The target is a bacterial HMA domain-containing protein.

Target sequence: MAAPITYRLHVDGLSCPFCAYGLEKKLGEVDGVQSLETNIKDGTVTVTMKDGAPLSEVSAKQAVKAAGFSLRKLEPVQSAPAGQTK

Starting nanobody, numbered sequentially along the chain: QVQLVESGGGLVQAGGSLRLSCAASESISSFDYMGWFRQAPGPEREFVATIEISDGSTYYRNSVKGRFTISRDNAKNTVYLQMNNMKPEDTAVYYCAAGRRLSEYSDEYEFYWGQGTQVTVSS

The two are predicted to dock like this:
């Protein structure tokens, strides 16, 4: 199985936990989403997809728009390897 | 038990204005956030506006920026949504919501919802 693909969504207007709640709910409804992590400080959501399934820009844009925000940029993120114990 | 009671809904012509009120059964200072969501016919409840109670910061969905204003009156335990230049697409049941951190050691929020008030915008 391919490793999970992680994407960073840059979302305009993502400035509060209430805003994040609605956005995470809409993004979580996208088929193939394994997990979500919102960074309010950066205005981003990190989306991890199941089994290497891709996240299409169309699906991401539709979910973000449905939540009431604008997707500024979608980029794949190369995950850093897990740290090794020193 | 936290109770949120919305009022001020009704029928308005496109271009008109309405003001919604949400009265809380306890001091709104006990919440971290209060805000408004709406649900048109269909399953989706969508974010409209929120206010951070501690510092008064406000946040809006893009489609209502410049038309809607959220505000609060701490003395009355009430949050308001002033809706100007209304459009048919604003037609929905509007829900007041409040959020409180589950504990000072948690990033999780407990959400409370009102019963909803109908807003209808005729073209």
């Amino acid at each position: 199985m391919a490793a999970p693909i992680t994407y960073r969504l840059h979302v305009d207007g993502l400035s509060c936990p209430f805003c994040a709640y609605g956005l995470e709910k809409k993004l979580g409804e996208v088929d193939g989403v394994q997990s979500l992590e919102t960074n309010i400080k950066d205005g981003t959501v990190t989306v991890t997809m199941k089994d290497g399934a891709p996240l299409s820009e169309v699906s991401a844009k539709q979910a973000v728009k449905a939540a009431g925000f604008s997707l500024r940029k979608l980029e794949p993120v190369q995950s850093a390897p897990a740290g090794q114990t020193k | 038990q936290v109770q949120l009671v919305e009022s001020g809904g009704g029928l308005v012509q496109a271009g008109g204005s309405l003001r919604l009120s949400c009265a809380a059964s306890e001091s709104i200072s006990s919440f971290d956030y209060m805000g408004w969501f709406r649900q048109a016919p269909g399953p989706e409840r969508e974010f409209v506006a929120t206010i951070e109670i501690s510092d008064g910061s406000t946040y809006y969905r893009n489609s209502v920026k410049g038309r809607f204003t959220i505000s609060r009156d701490n003395a009355k335990n009430t949050v308001y949504l002033q809706m100007n230049n209304m459009k048919p697409e604003d037609t929905a049941v509007y829900y007041c919501a409040a959020g409180r951190r589950l504990s000072e050691y948690s990033d999780e929020y407990e959400f409370y919802w009102g019963q909803g008030t109908q807003v209808t915008v005729s073209s």

All structures and effects on binding described here come from computation, not from experiment.

## Design 1: Tyr33Glu

What happens when the binder's CDR1 trades an aromatic ring for an acid, with Tyr33Glu?

Result: Predicted affinity increases. Tyr33 lay against the target's Cys16, Pro17 and Phe18. Glu33 keeps the last two contacts and adds a hydrogen bond to the backbone of Phe18. That residue sits near the start of a helix, where free backbone NH groups welcome a carboxylate, which probably explains the gain. Glu33 is carried forward.

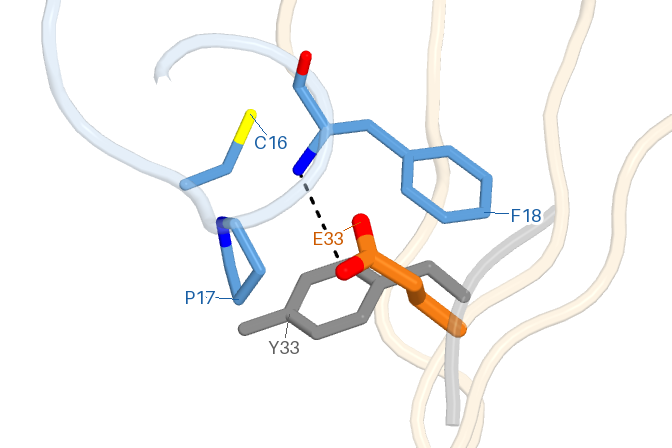
Tyr33Glu beside target Cys16, Pro17 and Phe18, with the old side chain gray, the new one orange and target residues blue. Here and below, any dashes link polar atoms that lie close in one sampled model; only those that persist from model to model count as bonds in the text.

## Design 2: Gly99Leu

How does the best design so far respond to Gly99Leu in CDR3?

Result: It is predicted to bind worse. Gly99 only grazed the target's Phe18, whereas Leu99 rests against both Pro17 and Phe18, and the binder's Glu33 now reaches target Cys16. These added contacts do not explain the decline. Gly99 stays.

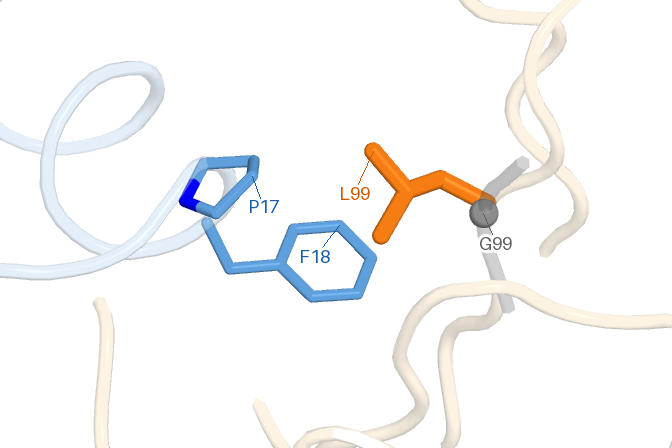
Gly99Leu with target Pro17 and Phe18.

## Design 3: Gly35Phe and Ala97Phe

What do two new rings do, Gly35Phe in CDR1 and Ala97Phe in CDR3?

Result: The design ranks far lower, and the model cannot place it reliably on the target. Gly35 brushed the target's Phe18 and Ala97 sat against it. These small residues may leave the room that its ring needs, although either mutation could be responsible. Neither is kept.

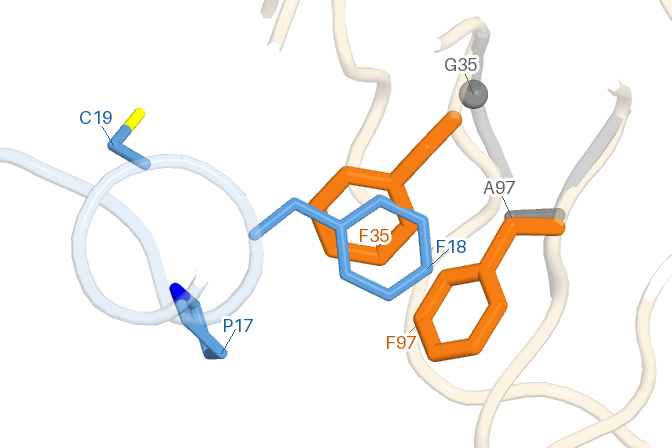
Gly35Phe and Ala97Phe laid onto the earlier design's pose, with target Pro17, Phe18 and Cys19.

## Design 4: Ala98Ser and Tyr109Phe

Suppose CDR3 gains one hydroxyl through Ala98Ser and loses another through Tyr109Phe. What follows?

Result: Predicted binding is weaker. Ser98, like the alanine, hardly reaches the target's Phe18. Tyr109 touched both Pro17 and Phe18, but Phe109 retains only Pro17. That lost contact is a plausible cause, though this pair alone cannot establish it. Both mutations are dropped.

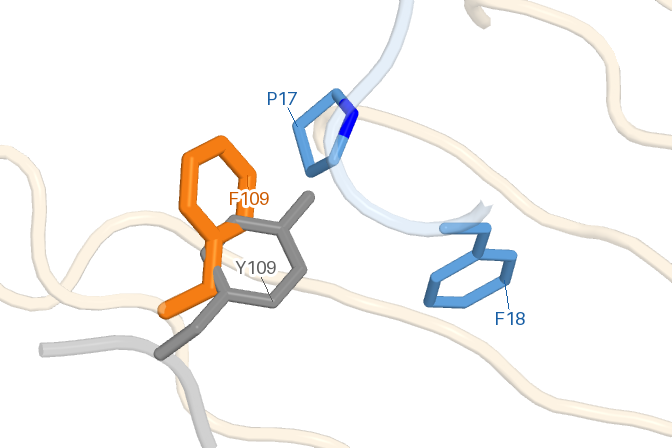
Tyr109Phe with target Pro17 and Phe18.

## Design 5: Ala98Lys

How does a long, positively charged side chain fare in CDR3, with Ala98Lys?

Result: The binder is far less likely to bind, by the model, and no dependable complex emerges. Ala98 had only marginal contact with the target's Phe18, so lost packing is an unlikely cause. Lysine may instead bring bulk and charge into a confined part of the binder. Ala98 remains.

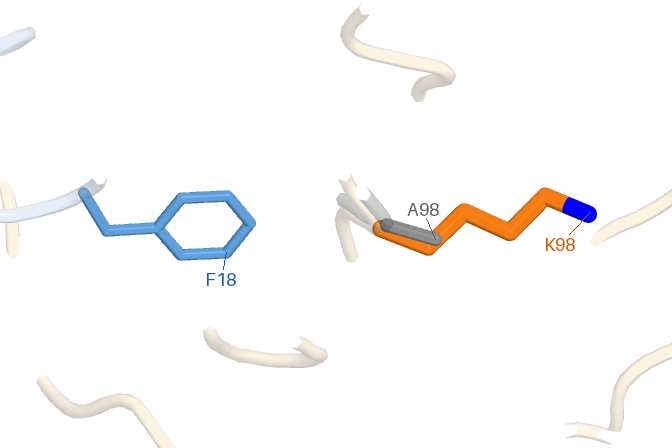
Ala98Lys near target Phe18.

## Design 6: Glu33Ile and Ala98Ser

What if Glu33Ile in CDR1 accompanies Ala98Ser in CDR3?

Result: Predicted affinity decreases sharply, leaving the binding arrangement uncertain. Isoleucine cannot make Glu33's side-chain hydrogen bond to the backbone of target Phe18. Ser98, at the fringe of that same residue, still allowed a defined complex in design 4, so suspicion falls on Ile33, although it is not tested alone. The pair is discarded.

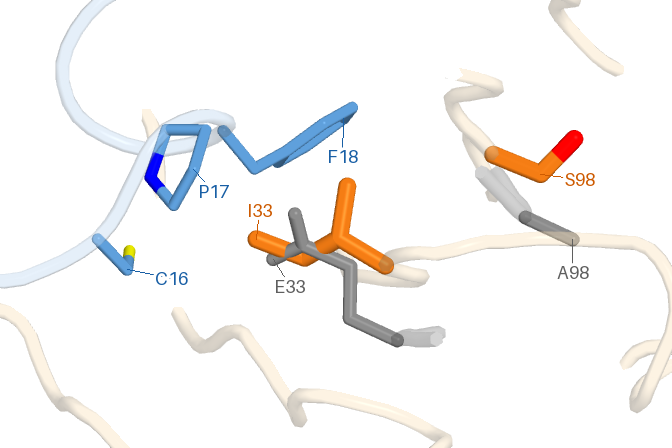
Glu33Ile and Ala98Ser with target Cys16, Pro17 and Phe18.

## Design 7: Ala97Met

What does Ala97Met, a longer and flexible hydrophobic side chain in CDR3, do by itself?

Result: The design is predicted to bind much worse, with no trustworthy placement on the target. Alanine's methyl group already met the target's Phe18. Methionine suits aromatic neighbours chemically, so the likely problem is space, which would also fit the outcome with Phe97 in design 3. Ala97 is retained.

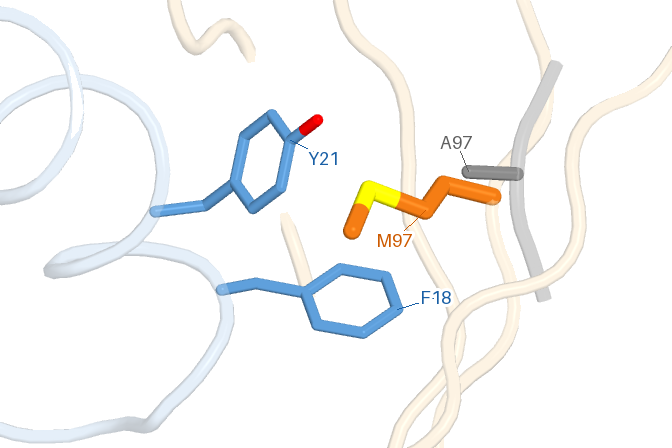
Ala97Met with target Phe18 and Tyr21.

## Design 8: Glu33Pro and Ile53Thr

Where do Glu33Pro in CDR1 and Ile53Thr in CDR2 leave the design?

Result: It ranks far lower, and its position on the target is unresolved. Proline removes the carboxylate that bonded to the backbone of target Phe18 and may also distort CDR1. Ile53 had no consistent contact with the target, making position 33 the likelier cause, though an indirect effect of Thr53 is possible. Neither mutation goes forward.

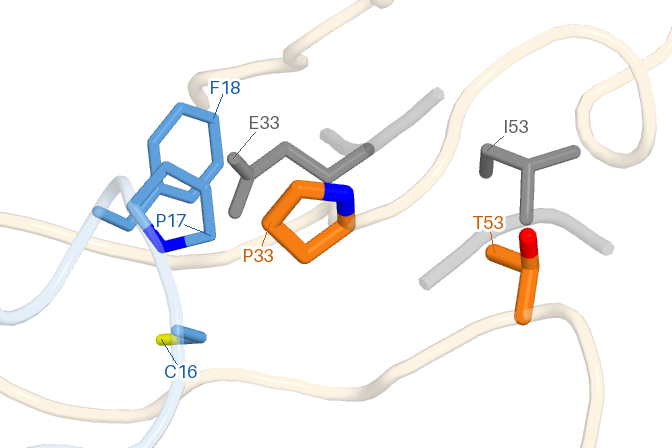
Glu33Pro and Ile53Thr with target Cys16, Pro17 and Phe18.

## Design 9: Ala98Val

What comes of adding two methyl groups in CDR3, with Ala98Val?

Result: Predicted binding is much weaker, and the model settles on no convincing complex. Ala98 scarcely met the target's Phe18, yet both neutral valine and charged lysine are costly here, while serine allowed a defined complex in design 4. Size looks like the common factor, perhaps because this position supports the shape of CDR3. Alanine stays.

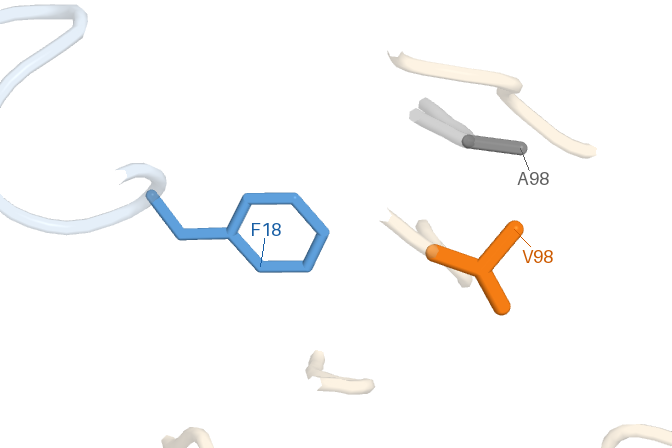
Ala98Val near target Phe18.

## Design 10: Glu33Leu and Gly35Leu

How does a more hydrophobic CDR1 perform, with Glu33Leu and Gly35Leu?

Result: By the model, it is much less likely to bind, and its docking is uncertain. Leu33 gives up the hydrogen bond to the backbone of target Phe18, while Leu35 adds bulk where glycine just skimmed that residue. Either could account for the loss. The best design so far is unchanged.

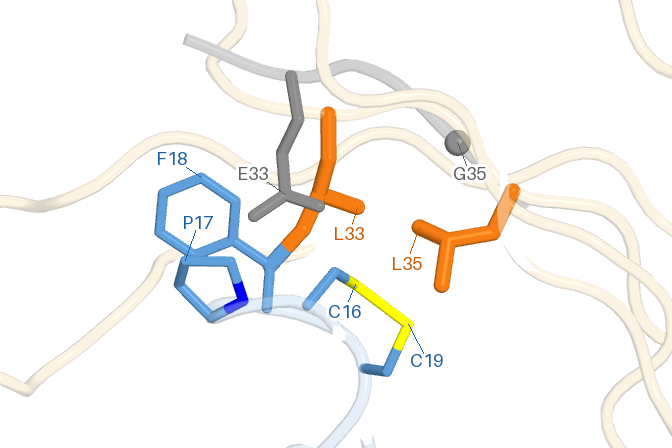
Glu33Leu and Gly35Leu with target Cys16, Pro17, Phe18 and Cys19.

## Design 11: Glu33Arg and Gly99Glu

What happens when Glu33Arg reverses a charge in CDR1 and Gly99Glu adds an acid to CDR3?

Result: Predicted affinity decreases steeply, and no reliable complex is found. Arginine donates hydrogen bonds, so it is ill suited to replace Glu33 as an acceptor at the backbone of target Phe18. Glu99 also puts a charge where glycine lightly touched that nonpolar residue. This design cannot separate the two effects, and both mutations are set aside.

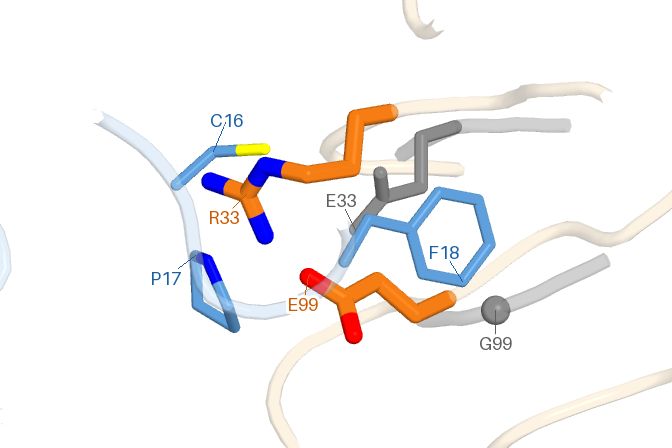
Glu33Arg and Gly99Glu with target Cys16, Pro17 and Phe18.

## Design 12: Tyr109Phe

What is the effect of Tyr109Phe in CDR3 on its own?

Result: The design ranks lower. As in design 4, the ring still meets the target's Pro17 but loses Phe18. Removing the hydroxyl is therefore enough to weaken predicted binding without Ser98, perhaps because that group extends the side chain's reach or helps orient it. Tyr109 is kept.

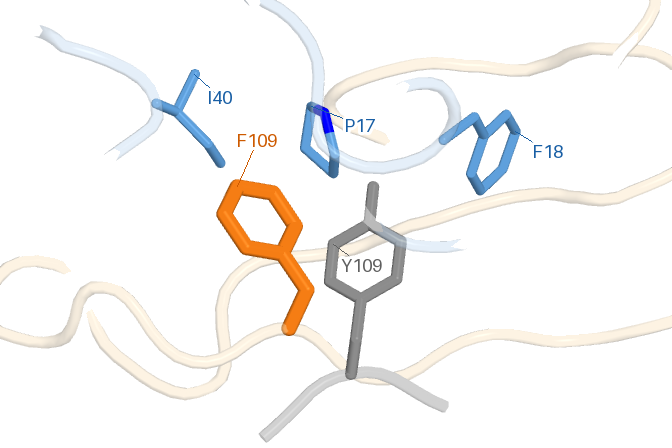
Tyr109Phe with target Pro17, Phe18 and Ile40.

## Design 13: Gly99Leu and Phe111Tyr

What if Gly99Leu is paired with another CDR3 mutation, Phe111Tyr?

Result: Predicted binding is stronger. Leu99 again turns glycine's glancing contact into packing against the target's Pro17 and Phe18. Tyr111 lies against Phe18 and Tyr21, just as phenylalanine did.

Leu99 alone ranked lower in design 2, so the added hydroxyl makes the difference when leucine is present. The contacts do not show why, and Tyr111 is never tried alone, so we cannot say whether it needs Leu99. Both join Glu33 in the best design so far.

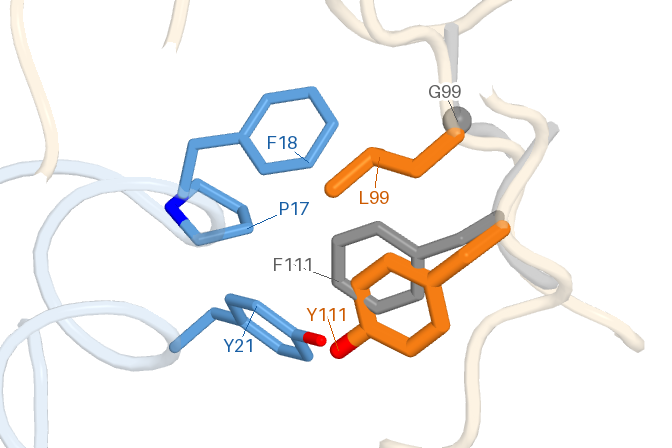
Phe111Tyr and Gly99Leu with target Pro17, Phe18 and Tyr21.

## Design 14: Thr50Val and Ala98Leu

How do Thr50Val in CDR2 and Ala98Leu in CDR3 affect this updated binder?

Result: It is predicted to bind far worse, and the model loses track of where it sits. Thr50 touched the target's Cys16 and Phe18, and valine keeps its shape but removes its hydroxyl. Leu98 enlarges a position at the edge of Phe18 where lysine and valine were already costly. That pattern points to Leu98, without excluding Val50. Neither is adopted.

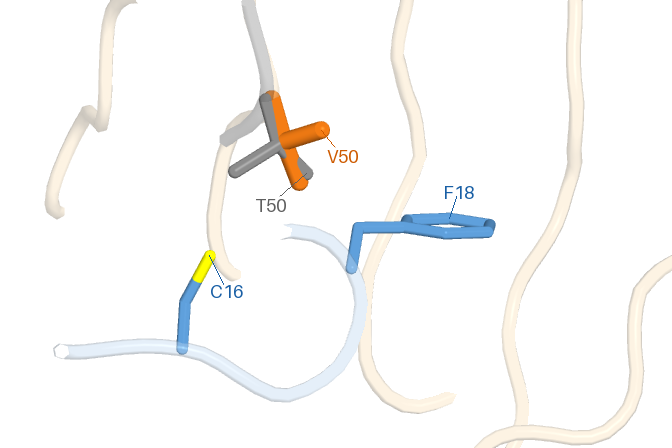
Thr50Val laid onto the earlier design's pose, with target Cys16 and Phe18.

## Design 15: Glu33Arg

What does the CDR1 charge reversal Glu33Arg do without a second mutation?

Result: The design ranks far lower and has no well-defined place on the target. In the best design so far, Glu33 contacts the target's Cys16, Pro17 and Phe18 and bonds to the Phe18 backbone. This time the loss belongs to position 33 alone. The starting tyrosine formed a complex without that bond, so arginine probably does additional harm by bringing positive charge to the start of the helix. Glu33 stays.

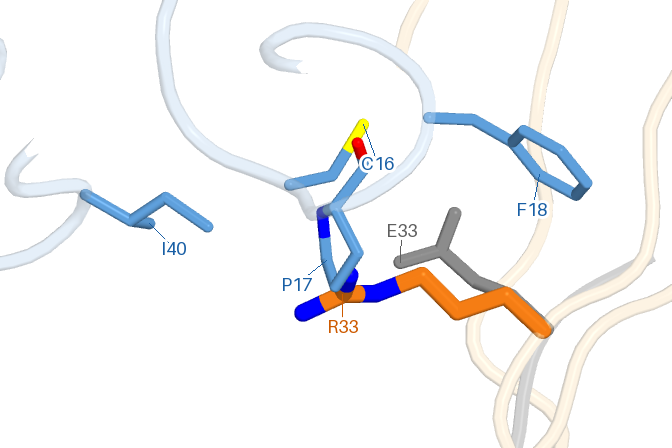
Glu33Arg laid onto the earlier design's pose, with target Cys16, Pro17, Phe18 and Ile40.

## Design 16: Thr50Ser

What follows from removing a methyl group in CDR2, with Thr50Ser?

Result: Predicted affinity increases. Thr50 touched the target's Cys16 and Phe18, whereas Ser50 touches only Phe18, and the binder's framework residue Phe47 gains a contact with Cys16. The smaller side chain may let that ring settle closer to the target. Ser50 is carried forward.

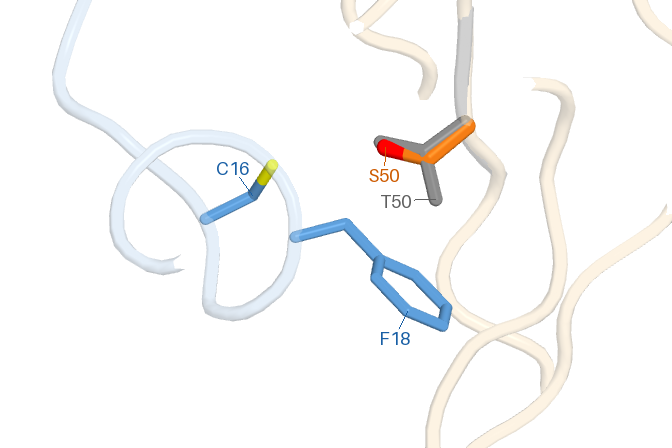
Thr50Ser with target Cys16 and Phe18.

## What the target wants from a binder

Design 16 is the best overall, combining Tyr33Glu, Thr50Ser, Gly99Leu and Phe111Tyr. It ranks far higher than the starting nanobody, and its interface is modelled with confidence.

Final sequence: QVQLVESGGGLVQAGGSLRLSCAASESISSFDEMGWFRQAPGPEREFVASIEISDGSTYYRNSVKGRFTISRDNAKNTVYLQMNNMKPEDTAVYYCAALRRLSEYSDEYEYYWGQGTQVTVSS

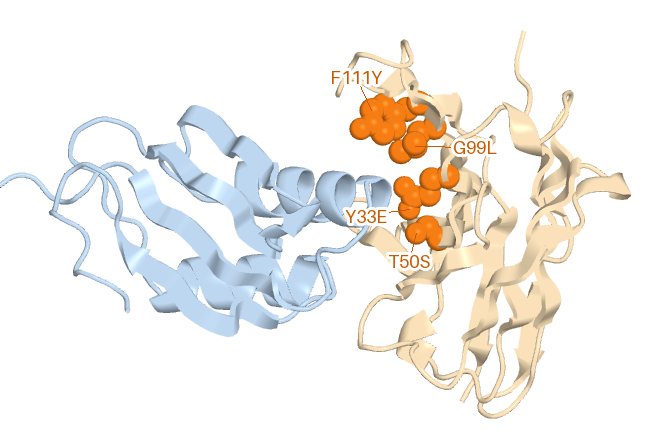
The whole final complex, with the target pale blue, the binder pale orange and side chains that differ from the start as orange spheres.

The predictions favor a binder that surrounds the target's Phe18 while leaving room for it. Binder residues Glu33, Phe37, Phe47, Ser50, Ala97, Leu99 and Tyr111 all touch it. The preferred side chains are an acid at 33 to bond with the target backbone, a small serine at 50, and tyrosine at 109 beside target Pro17. Leucine at 99 is favored only in the company of tyrosine at 111.

Unmutated positions complete the modelled interface, although their preferences are untested. The binder's Phe37 and Trp113 join Tyr111 against target Tyr21, while its Phe47 and Tyr59 cover target Cys16 and Cys19. Binder Arg61 hydrogen-bonds to the backbone of target Ala66, and binder Asn62 to target Gly68 and Ser70.

The predictions argue against arginine at binder position 33, removing the hydroxyl at 109, and enlarging Ala97 or, beyond serine, Ala98. Less certainly, since these changes came only in pairs, they also disfavor Ile, Leu or Pro at 33 and bulk in place of Gly35.